A tryptophan near the C-terminus is the landmark of this site on an inorganic diphosphatase from Bacillota, an enzyme that hydrolyzes pyrophosphate. Together with a helix near the N-terminus and several loop residues, it formed the surface facing a 63-residue helical minibinder.

Target sequence: MKELENNVYFWQKLDTLLLSCSCTIDRPKGTSHFKYSNLVYPVDYGFLSDTVGSDQAPIDVFKGTLHESYVKAIAISADILKKDCEVKLLVGCTEKETEKILQFLNQTQFQKAILVRRGKEMPSWAASD

Starting binder sequence: GKREAIMRGAKKWARRMYLMLRESNPDKPEEEIQRKFRDYLRQIFAPWLSKEEIEEVIRWVLQ

Folding the sequences together gives this model.
């Protein structure tokens, strides 16, 4: 049961999507949010081409400054103005960038987000015989 | 021993990743898939496996 709460194969599927699809940045770091003009994107933000997320738009990605080809964490947002929940991938984000992303996603009364990390422990498949 | 179990688990996990990449990308050149797979494994296994161990896993999967 607990293995399924942070399933190593779930992260494998996200990595497969990342490696299979092109990442397009359409909100570079430093640009303003389209709706809340005082909110400035703290890292490059875009999407995975040819994917379908919760609102039939492509899956969103925050792309940090590290050169990494796997998904280190996801942010799960709930937005009562848009009436949606979204999964956003964090790729190549430093800890400082991750903190700024969470602050960015939690700045309004209308949207809040949590972070789910891949985990730093040895994967369960490697720890047991 | 414990190291053998770790290597068996790593190989099994890595093989699943390779197969998923192939199944999800049937129209891409095999060399591109293998290049992405090798670069991926070198990153994802680095915290737990030596460079020699990672190359052993790669070789085993791609044979």
């Amino acid at each position: 049961m607990k293995e399924l709460e942070n399933n190593v194969y779930f992260w494998q599927k996200l990595d497969t999507l990342l490696l299979s699809c092109s990442c397009t940045i359409d909100r570079p770091k430093g640009t303003s949010h389209f709706k809340y003009s005082n909110l400035v994107y703290p890292v490059d933000y875009g999407f995975l081409s040819d994917t379908v997320g919760s609102d039939q738009a492509p899956i969103d990605v925050f792309k940090g400054t590290l050169h990494e080809s796997y998904v280190k964490a996801i942010a799960i947002s709930a937005d009562i103005l848009k009436k949606d929940c979204e999964v956003k991938l964090l790729v190549g984000c430093t800890e400082k960038e991750t903190e700024k992303i969470l602050q960015f996603l939690n700045q309004t009364q209308f949207q809040k987000a949590i972070l789910v990390r891949r985990g730093k422990e040895m994967p369960s498949w490697a720890a047991s015989d | 021993g414990k190291r053998e179990a770790i290597m068996r688990g790593a190989k099994k996990w890595a093989r699943r990743m390779y197969l998923m990449l192939r199944e999800s990308n049937p129209d891409k050149p095999e060399e591109e898939i293998q290049r992405k797979f090798r670069d991926y494994l070198r990153q994802i296994f680095a915290p737990w496996l030596s460079k020699e161990e990672i190359e052993e896993v790669i070789r085993w999967v791609l044979q």

All structures and outcomes were computed rather than measured, with each edit judged by its predicted effect on the interface. Every variant was made from, and compared with, the working design, meaning the highest-ranked sequence up to that point.

The first variant carried R16T, in the binder's first helix, where Arg16 lay against Tyr9 and Gln12 of the target. Predicted binding was stronger, and the edit entered the working design. Threonine kept the same partners, so the contacts alone did not explain the gain. One possibility is that it helped to remove a long, positively charged side chain from the neighborhood of the target's Lys13.

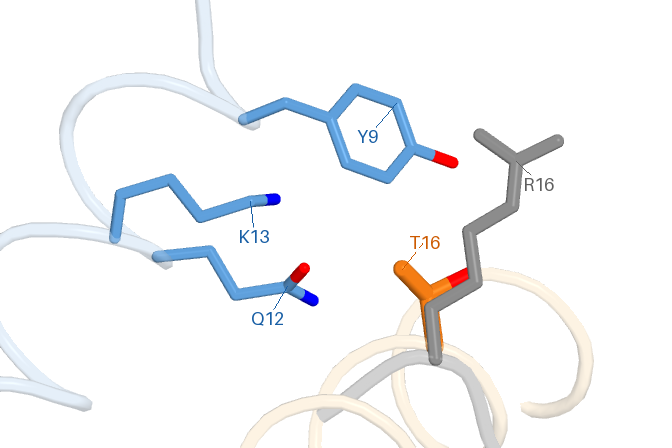
R16T beside target Tyr9, Gln12 and Lys13, with the old side chain in gray, the new one in orange and target residues in blue. These views use one predicted model apiece and draw its polar contacts as dashes; the text counts only contacts that most of the models share.

In the second helix, Q43A shortened a glutamine that rested on the target loop from Glu68 to Tyr70 and hydrogen-bonded to both the backbone and side chain of Ser69. The variant ranked about the same and was not kept. Alanine only grazed the target's Tyr70. The lost hydrogen bonds may have been worth little because water can satisfy such groups about as well as a partner protein can.

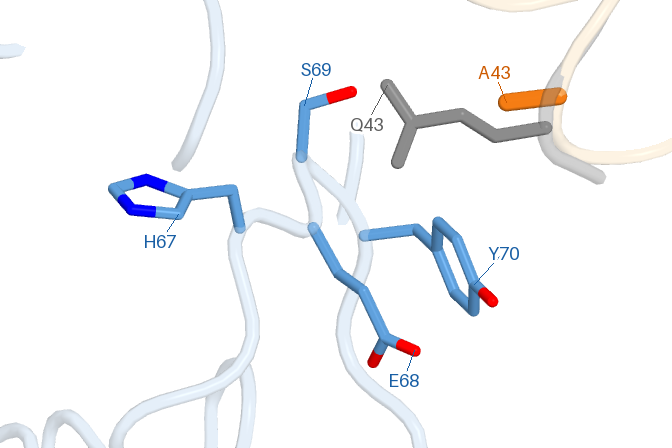
Q43A next to the target loop from His67 to Tyr70.

M17R replaced a first-helix methionine that nestled against the target's Gln12, Asp15 and Thr16. This edit was predicted to destabilize the complex. Arginine retained only the packing on Gln12 and brought its charge close to the target's Lys13, while binder Trp13 and Thr16 both lost contact with target Tyr9. Repulsion and poorer packing probably both contributed.

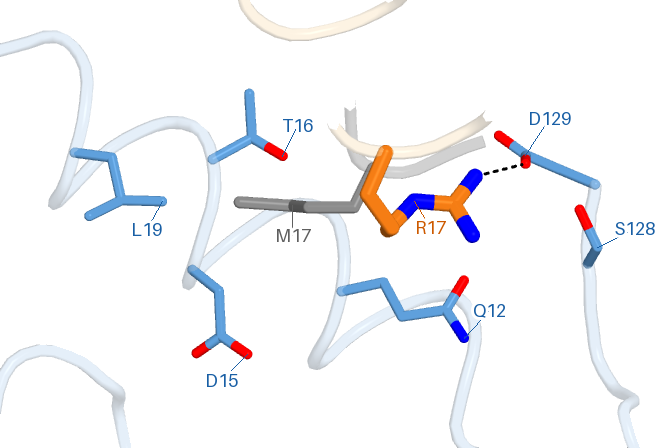
M17R among target Gln12, Asp15, Thr16 and Leu19.

R8K exchanged one basic residue for another early in the first helix, where Arg8 formed a salt bridge with the target's terminal Asp129. Predicted binding was essentially unchanged, and arginine stayed. Lys8 found no lasting partner, but the binder's Lys12 took up a salt bridge with Asp129, which may have compensated.

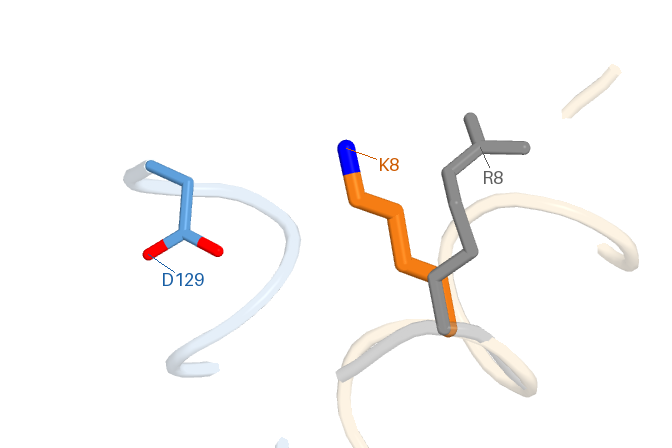
R8K near target Asp129.

M17E placed an acid where the binder's Met17 met Gln12, Asp15 and Thr16 on the target helix. The variant ranked far worse. Glutamate made only glancing contacts, and the binder's Trp13 and Thr16 again came away from target Tyr9. Since both charges fared poorly here, the position appeared to favor a nonpolar side chain. Glutamate is costly to strip of water, and the target's Asp15 may also have repelled it.

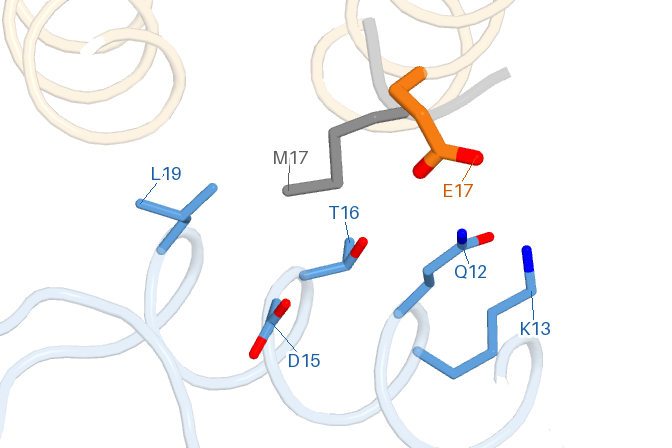
M17E with target Gln12, Lys13, Asp15 and Thr16.

G9N added a side chain at a first-helix glycine that just brushed the target's Trp125 and Ala126. The ranking hardly moved, so glycine remained. Asparagine packed against Trp125 and hydrogen-bonded to its backbone, while the salt bridge from binder Arg8 disappeared. Extra contacts in a model need not add up to a net gain.

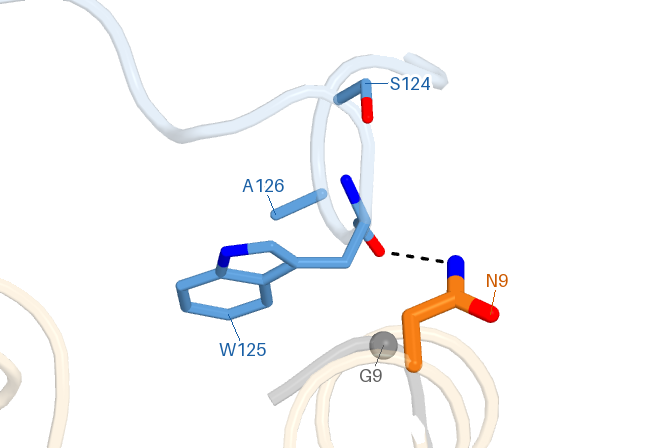
G9N alongside target Ser124, Trp125 and Ala126.

The next variant combined M20R and Y40S. In the first helix, Met20 leaned on the target's Lys13; in the second, Tyr40 hydrogen-bonded to target Asp15 and packed against Asp15, Leu19 and Tyr70. Predicted binding was far weaker. The binder could no longer be placed reliably on the target, so no new contacts could be read. Losing a large aromatic residue and adding a positive charge beside a lysine were both plausible causes, but the variant did not separate them.

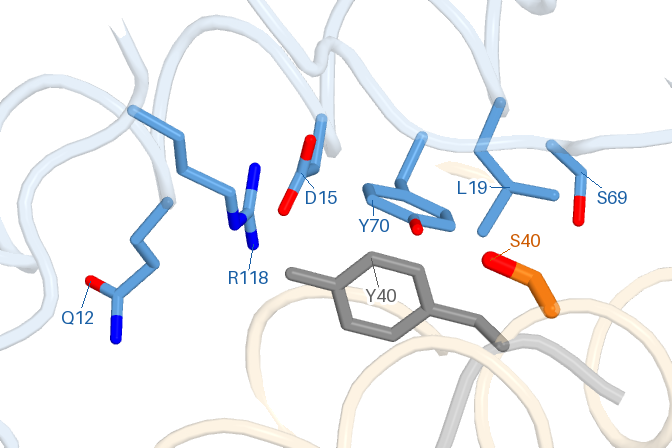
Y40S with target Asp15, Leu19, Tyr70 and Arg118.

I6E and G9P were made together near the start of the first helix. Ile6 had rested on the target's Met122 and Ala126, and Gly9 had lightly touched Trp125 and Ala126. The pair was predicted to bind about as well as the working design and was set aside. Glutamate made no consistent contact, whereas proline settled against Trp125 and Ala126. A gain may have offset a loss, or neither position may have mattered much.

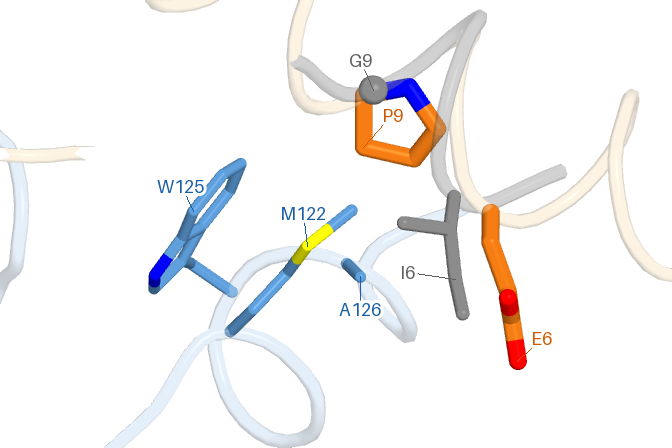
I6E and G9P opposite target Met122, Trp125 and Ala126.

T16Y put an aromatic ring in place of the binder threonine that contacted the target's Tyr9 and Gln12. It made no clear difference to predicted binding, and threonine was retained. Tyrosine held both contacts and added a hydrogen bond to target Lys13, though binder Met20 lost its packing on that lysine. The similar standing of a small and a large neutral residue fitted the idea that arginine's charge had been the drawback here.

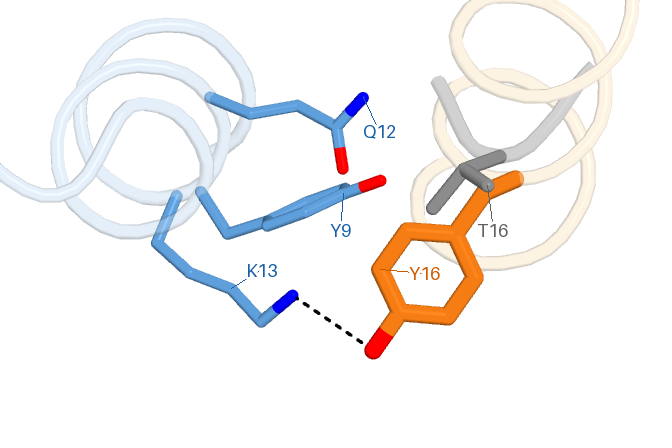
T16Y beside target Tyr9, Gln12 and Lys13.

M20L substituted a branched side chain for the binder methionine lying along the target's Lys13. This variant was predicted to bind worse. Leucine reached both Gln12 and Lys13 of the target, but binder Thr16, a helical turn away, lost contact with target Tyr9. Methionine's slender, flexible chain may have fitted the space with less disturbance to its neighbors.

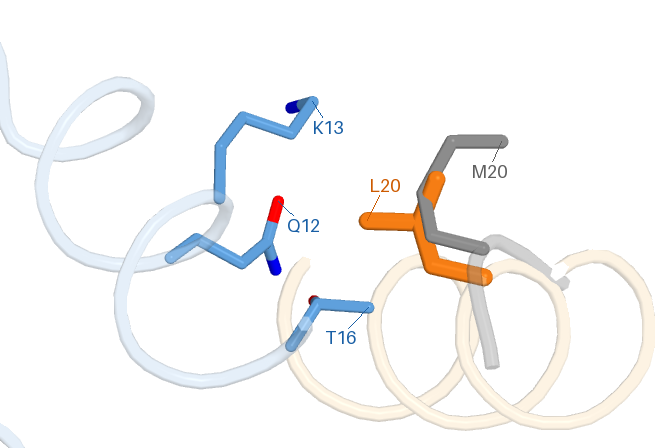
M20L facing target Gln12, Lys13 and Thr16.

I6L moved the branch point of the binder side chain that touched the target's Met122 and Ala126. The result ranked level with the working design, which stayed as it was. Leucine packed only against Met122, and the binder's Arg8 salt bridge was absent, suggesting that this edge of the interface tolerated some rearrangement.

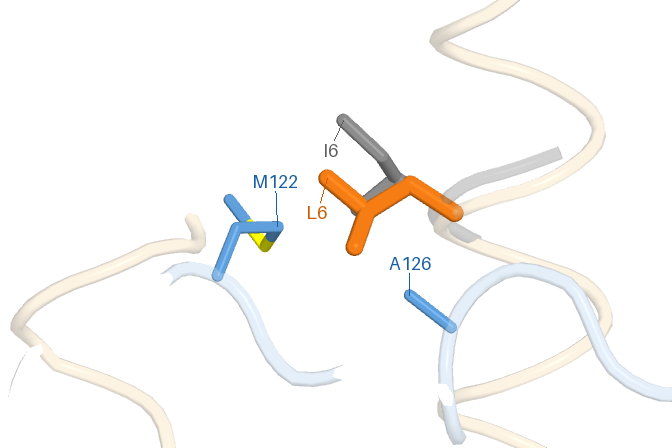
I6L near target Met122 and Ala126.

W13T removed a large ring from the middle of the first helix. Trp13 had spanned the target's Tyr9, Gln12 and Trp125, and its backbone had hydrogen-bonded to Gln12. Predicted binding weakened. Threonine kept only the Trp125 contact, and binder Thr16 also parted from target Tyr9 and Gln12. A short side chain was probably unable to bridge the two target helices.

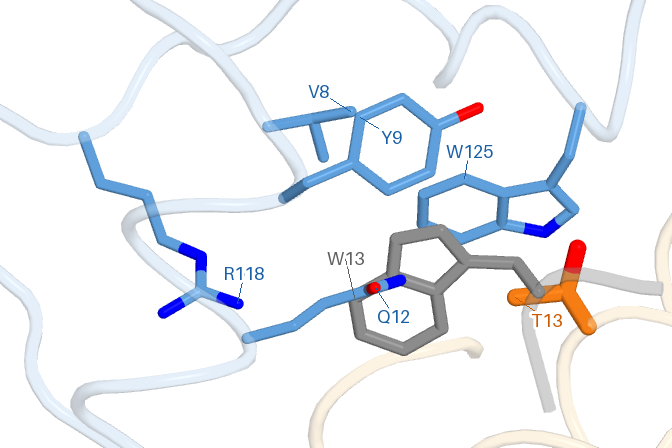
W13T amid target Val8, Tyr9, Gln12, Arg118 and Trp125.

K12A and S24T altered two peripheral residues of the first helix: Lys12 skimmed the target's Tyr9, and Ser24 skimmed its Thr16 and Ser20. Together they were predicted neither to stabilize nor to destabilize the complex appreciably, and neither was carried forward. Ala12 just reached target Ala127, and Thr24 kept the faint contacts of serine. Neither engaged the target firmly, which may explain the indifference, although binder Trp13 did lose its packing on target Trp125.

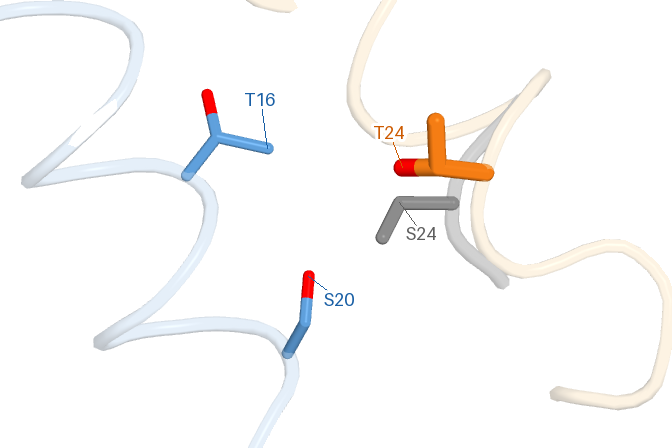
S24T next to target Thr16 and Ser20.

L21A trimmed the first-helix leucine that packed against the target's Leu19. The variant ranked worse. Alanine scarcely reached the target, grazing only its Thr16, and the losses spread: binder Tyr40 left target Leu19, and binder Thr16 left target Tyr9 and Gln12. Leu21 thus seemed to support a hydrophobic cluster that helped seat both binder helices.

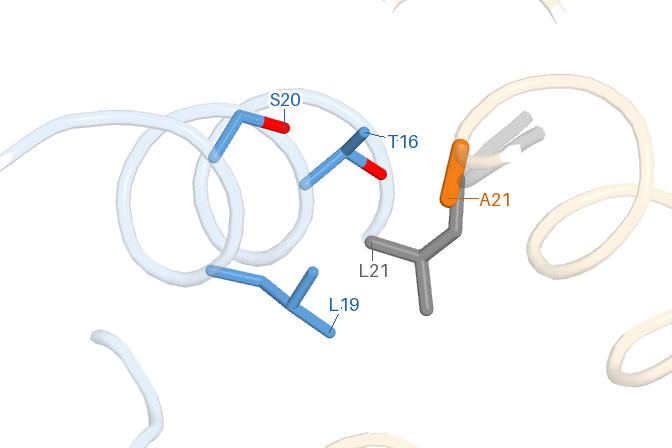
L21A with target Thr16, Leu19 and Ser20.

W13D introduced a small acid in place of the binder tryptophan that linked the target's Tyr9, Gln12 and Trp125. The edit was predicted to destabilize the complex. Aspartate packed against Trp125 and hydrogen-bonded to it, and new contacts appeared elsewhere, including a hydrogen bond from binder Asp39 to target Ser69. As with threonine, however, binder positions 13 and 16 both lost hold of target Tyr9 and Gln12, which again pointed to a need for reach.

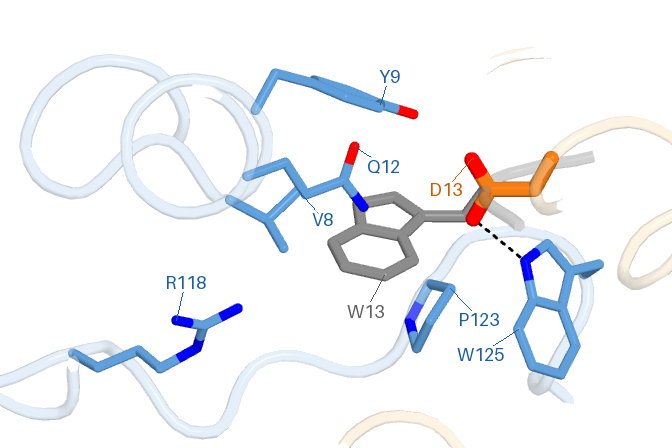
W13D among target Tyr9, Gln12, Arg118 and Trp125.

R8E was paired with K36R. Binder Arg8 formed the salt bridge to target Asp129, and Lys36, in the second helix, hydrogen-bonded to the backbone of target Leu19. Predicted binding was weaker. Arg36 preserved that hydrogen bond, while Glu8 had no stable contact. A negative charge near Asp129 or the bulkier arginine could have been responsible. Loss of the salt bridge alone seemed insufficient, since other variants had shed it without penalty.

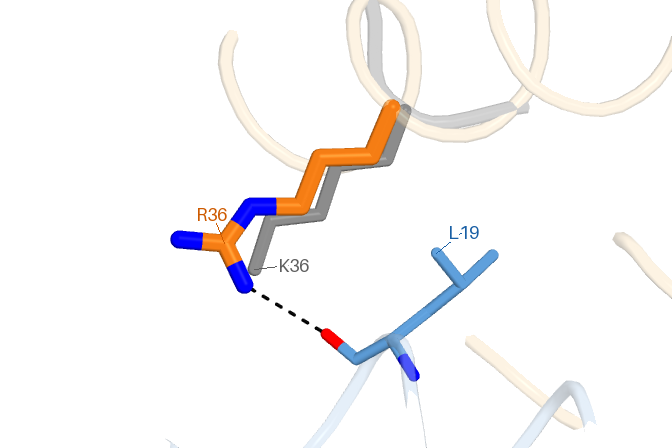
K36R beside target Leu19.

A5L and I6M changed adjacent nonpolar residues early in the first helix. Ala5 lay at the fringe of the target's Ala126 and Asp129, and Ile6 sat on its Met122 and Ala126. The ranking was about the same, and both edits were dropped. Methionine reproduced the contacts of isoleucine and leucine only brushed Ala126, so the added bulk apparently found little new surface to cover.

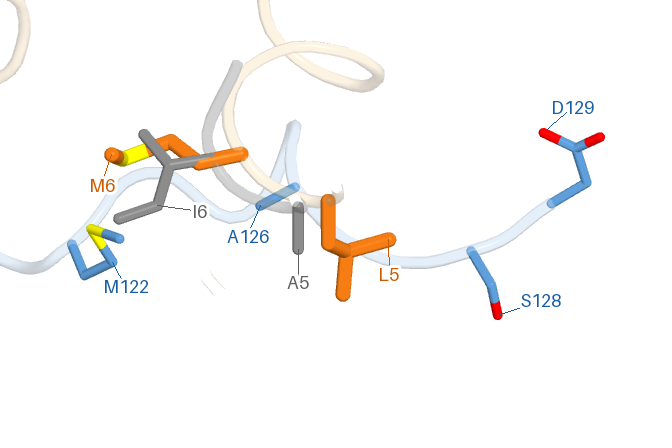
A5L and I6M opposite target Met122, Ala126, Ser128 and Asp129.

Another variant joined I6L with W13Y, changing both the isoleucine on target Met122 and Ala126 and the tryptophan on target Tyr9, Gln12 and Trp125. It was predicted to bind better, and both edits joined R16T in the working design. Leu6 now packed against the target's Trp125 and Ala126. Tyr13 gave up Trp125 but kept Tyr9 and Gln12, including the backbone hydrogen bond, and it also reached target Val8 and hydrogen-bonded to Arg118. Because I6L alone had been neutral, tyrosine was the likelier source of the gain, although the edits may have cooperated. Its ring plausibly supplied the reach that threonine and aspartate lacked, with a hydroxyl at the tip to meet the arginine.

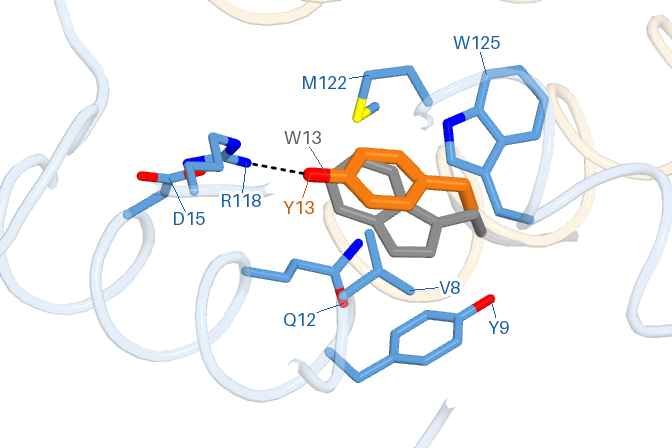
W13Y surrounded by target Val8, Tyr9, Gln12, Arg118 and Trp125.

S24V lay at the end of the first helix, where Ser24 of the updated working design hydrogen-bonded to the target's Ser20. The edit was predicted to stabilize the complex and was kept. Valine traded the hydrogen bond for packing against target Thr16. Binder Met20 lost a contact with that threonine, and binder Ile44 regained one with target Arg118. Nonpolar contact with the threonine's methyl group may have been worth more than the hydrogen bond. The similarly shaped but polar Thr24 had brought no gain, though it was tested with K12A and in an earlier working design.

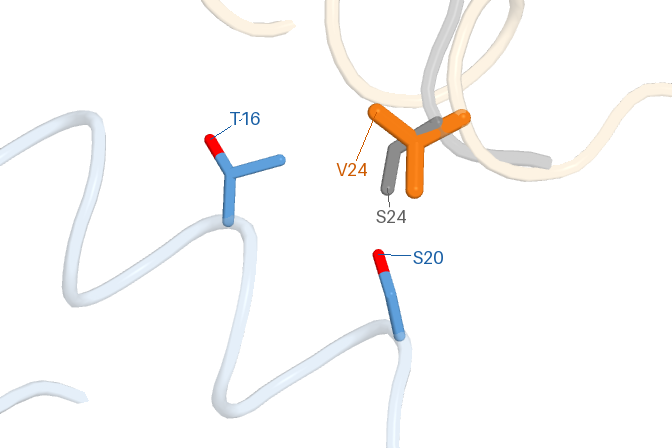
S24V next to target Thr16 and Ser20.

The best design overall carried I6L, W13Y, R16T and S24V. It ranked far better than the starting binder, and its interface was predicted with confidence.

Final binder sequence: GKREALMRGAKKYARTMYLMLREVNPDKPEEEIQRKFRDYLRQIFAPWLSKEEIEEVIRWVLQ

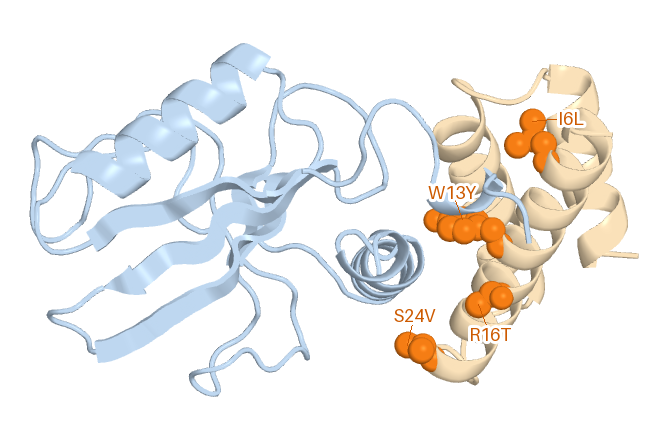
The whole final complex, with the target in pale blue, the binder in pale orange and the side chains that differ from the start as orange spheres.

Against this target, the predictions favored a binder that laid an uncharged, largely hydrophobic helical face along the target's N-terminal helical segment. Binder position 13 called for an aromatic residue, with tyrosine in the best design touching target Val8, Tyr9, Gln12 and, once more, Trp125, and hydrogen-bonding to Arg118. Along the same face, the preferred residues were a neutral one at 16, methionine at 17 and 20, leucine at 21 against target Leu19, and valine at 24 against target Thr16. Binder Tyr40 joined target Asp15, Leu19 and Tyr70 and appeared worth keeping, although it was never changed alone. Binder Ala10, Phe45 and Trp48 gathered around target Trp125, but their preferences went untested.

Binder positions 5, 6, 9, 12 and 43 tolerated the edits tried, and hydrogen bonds gained or lost at the rim made little predicted difference. The changes to avoid were a charge of either sign at 17, arginine at 16, short side chains at 13 or 21, leucine at 20, and the pairs M20R with Y40S and R8E with K36R.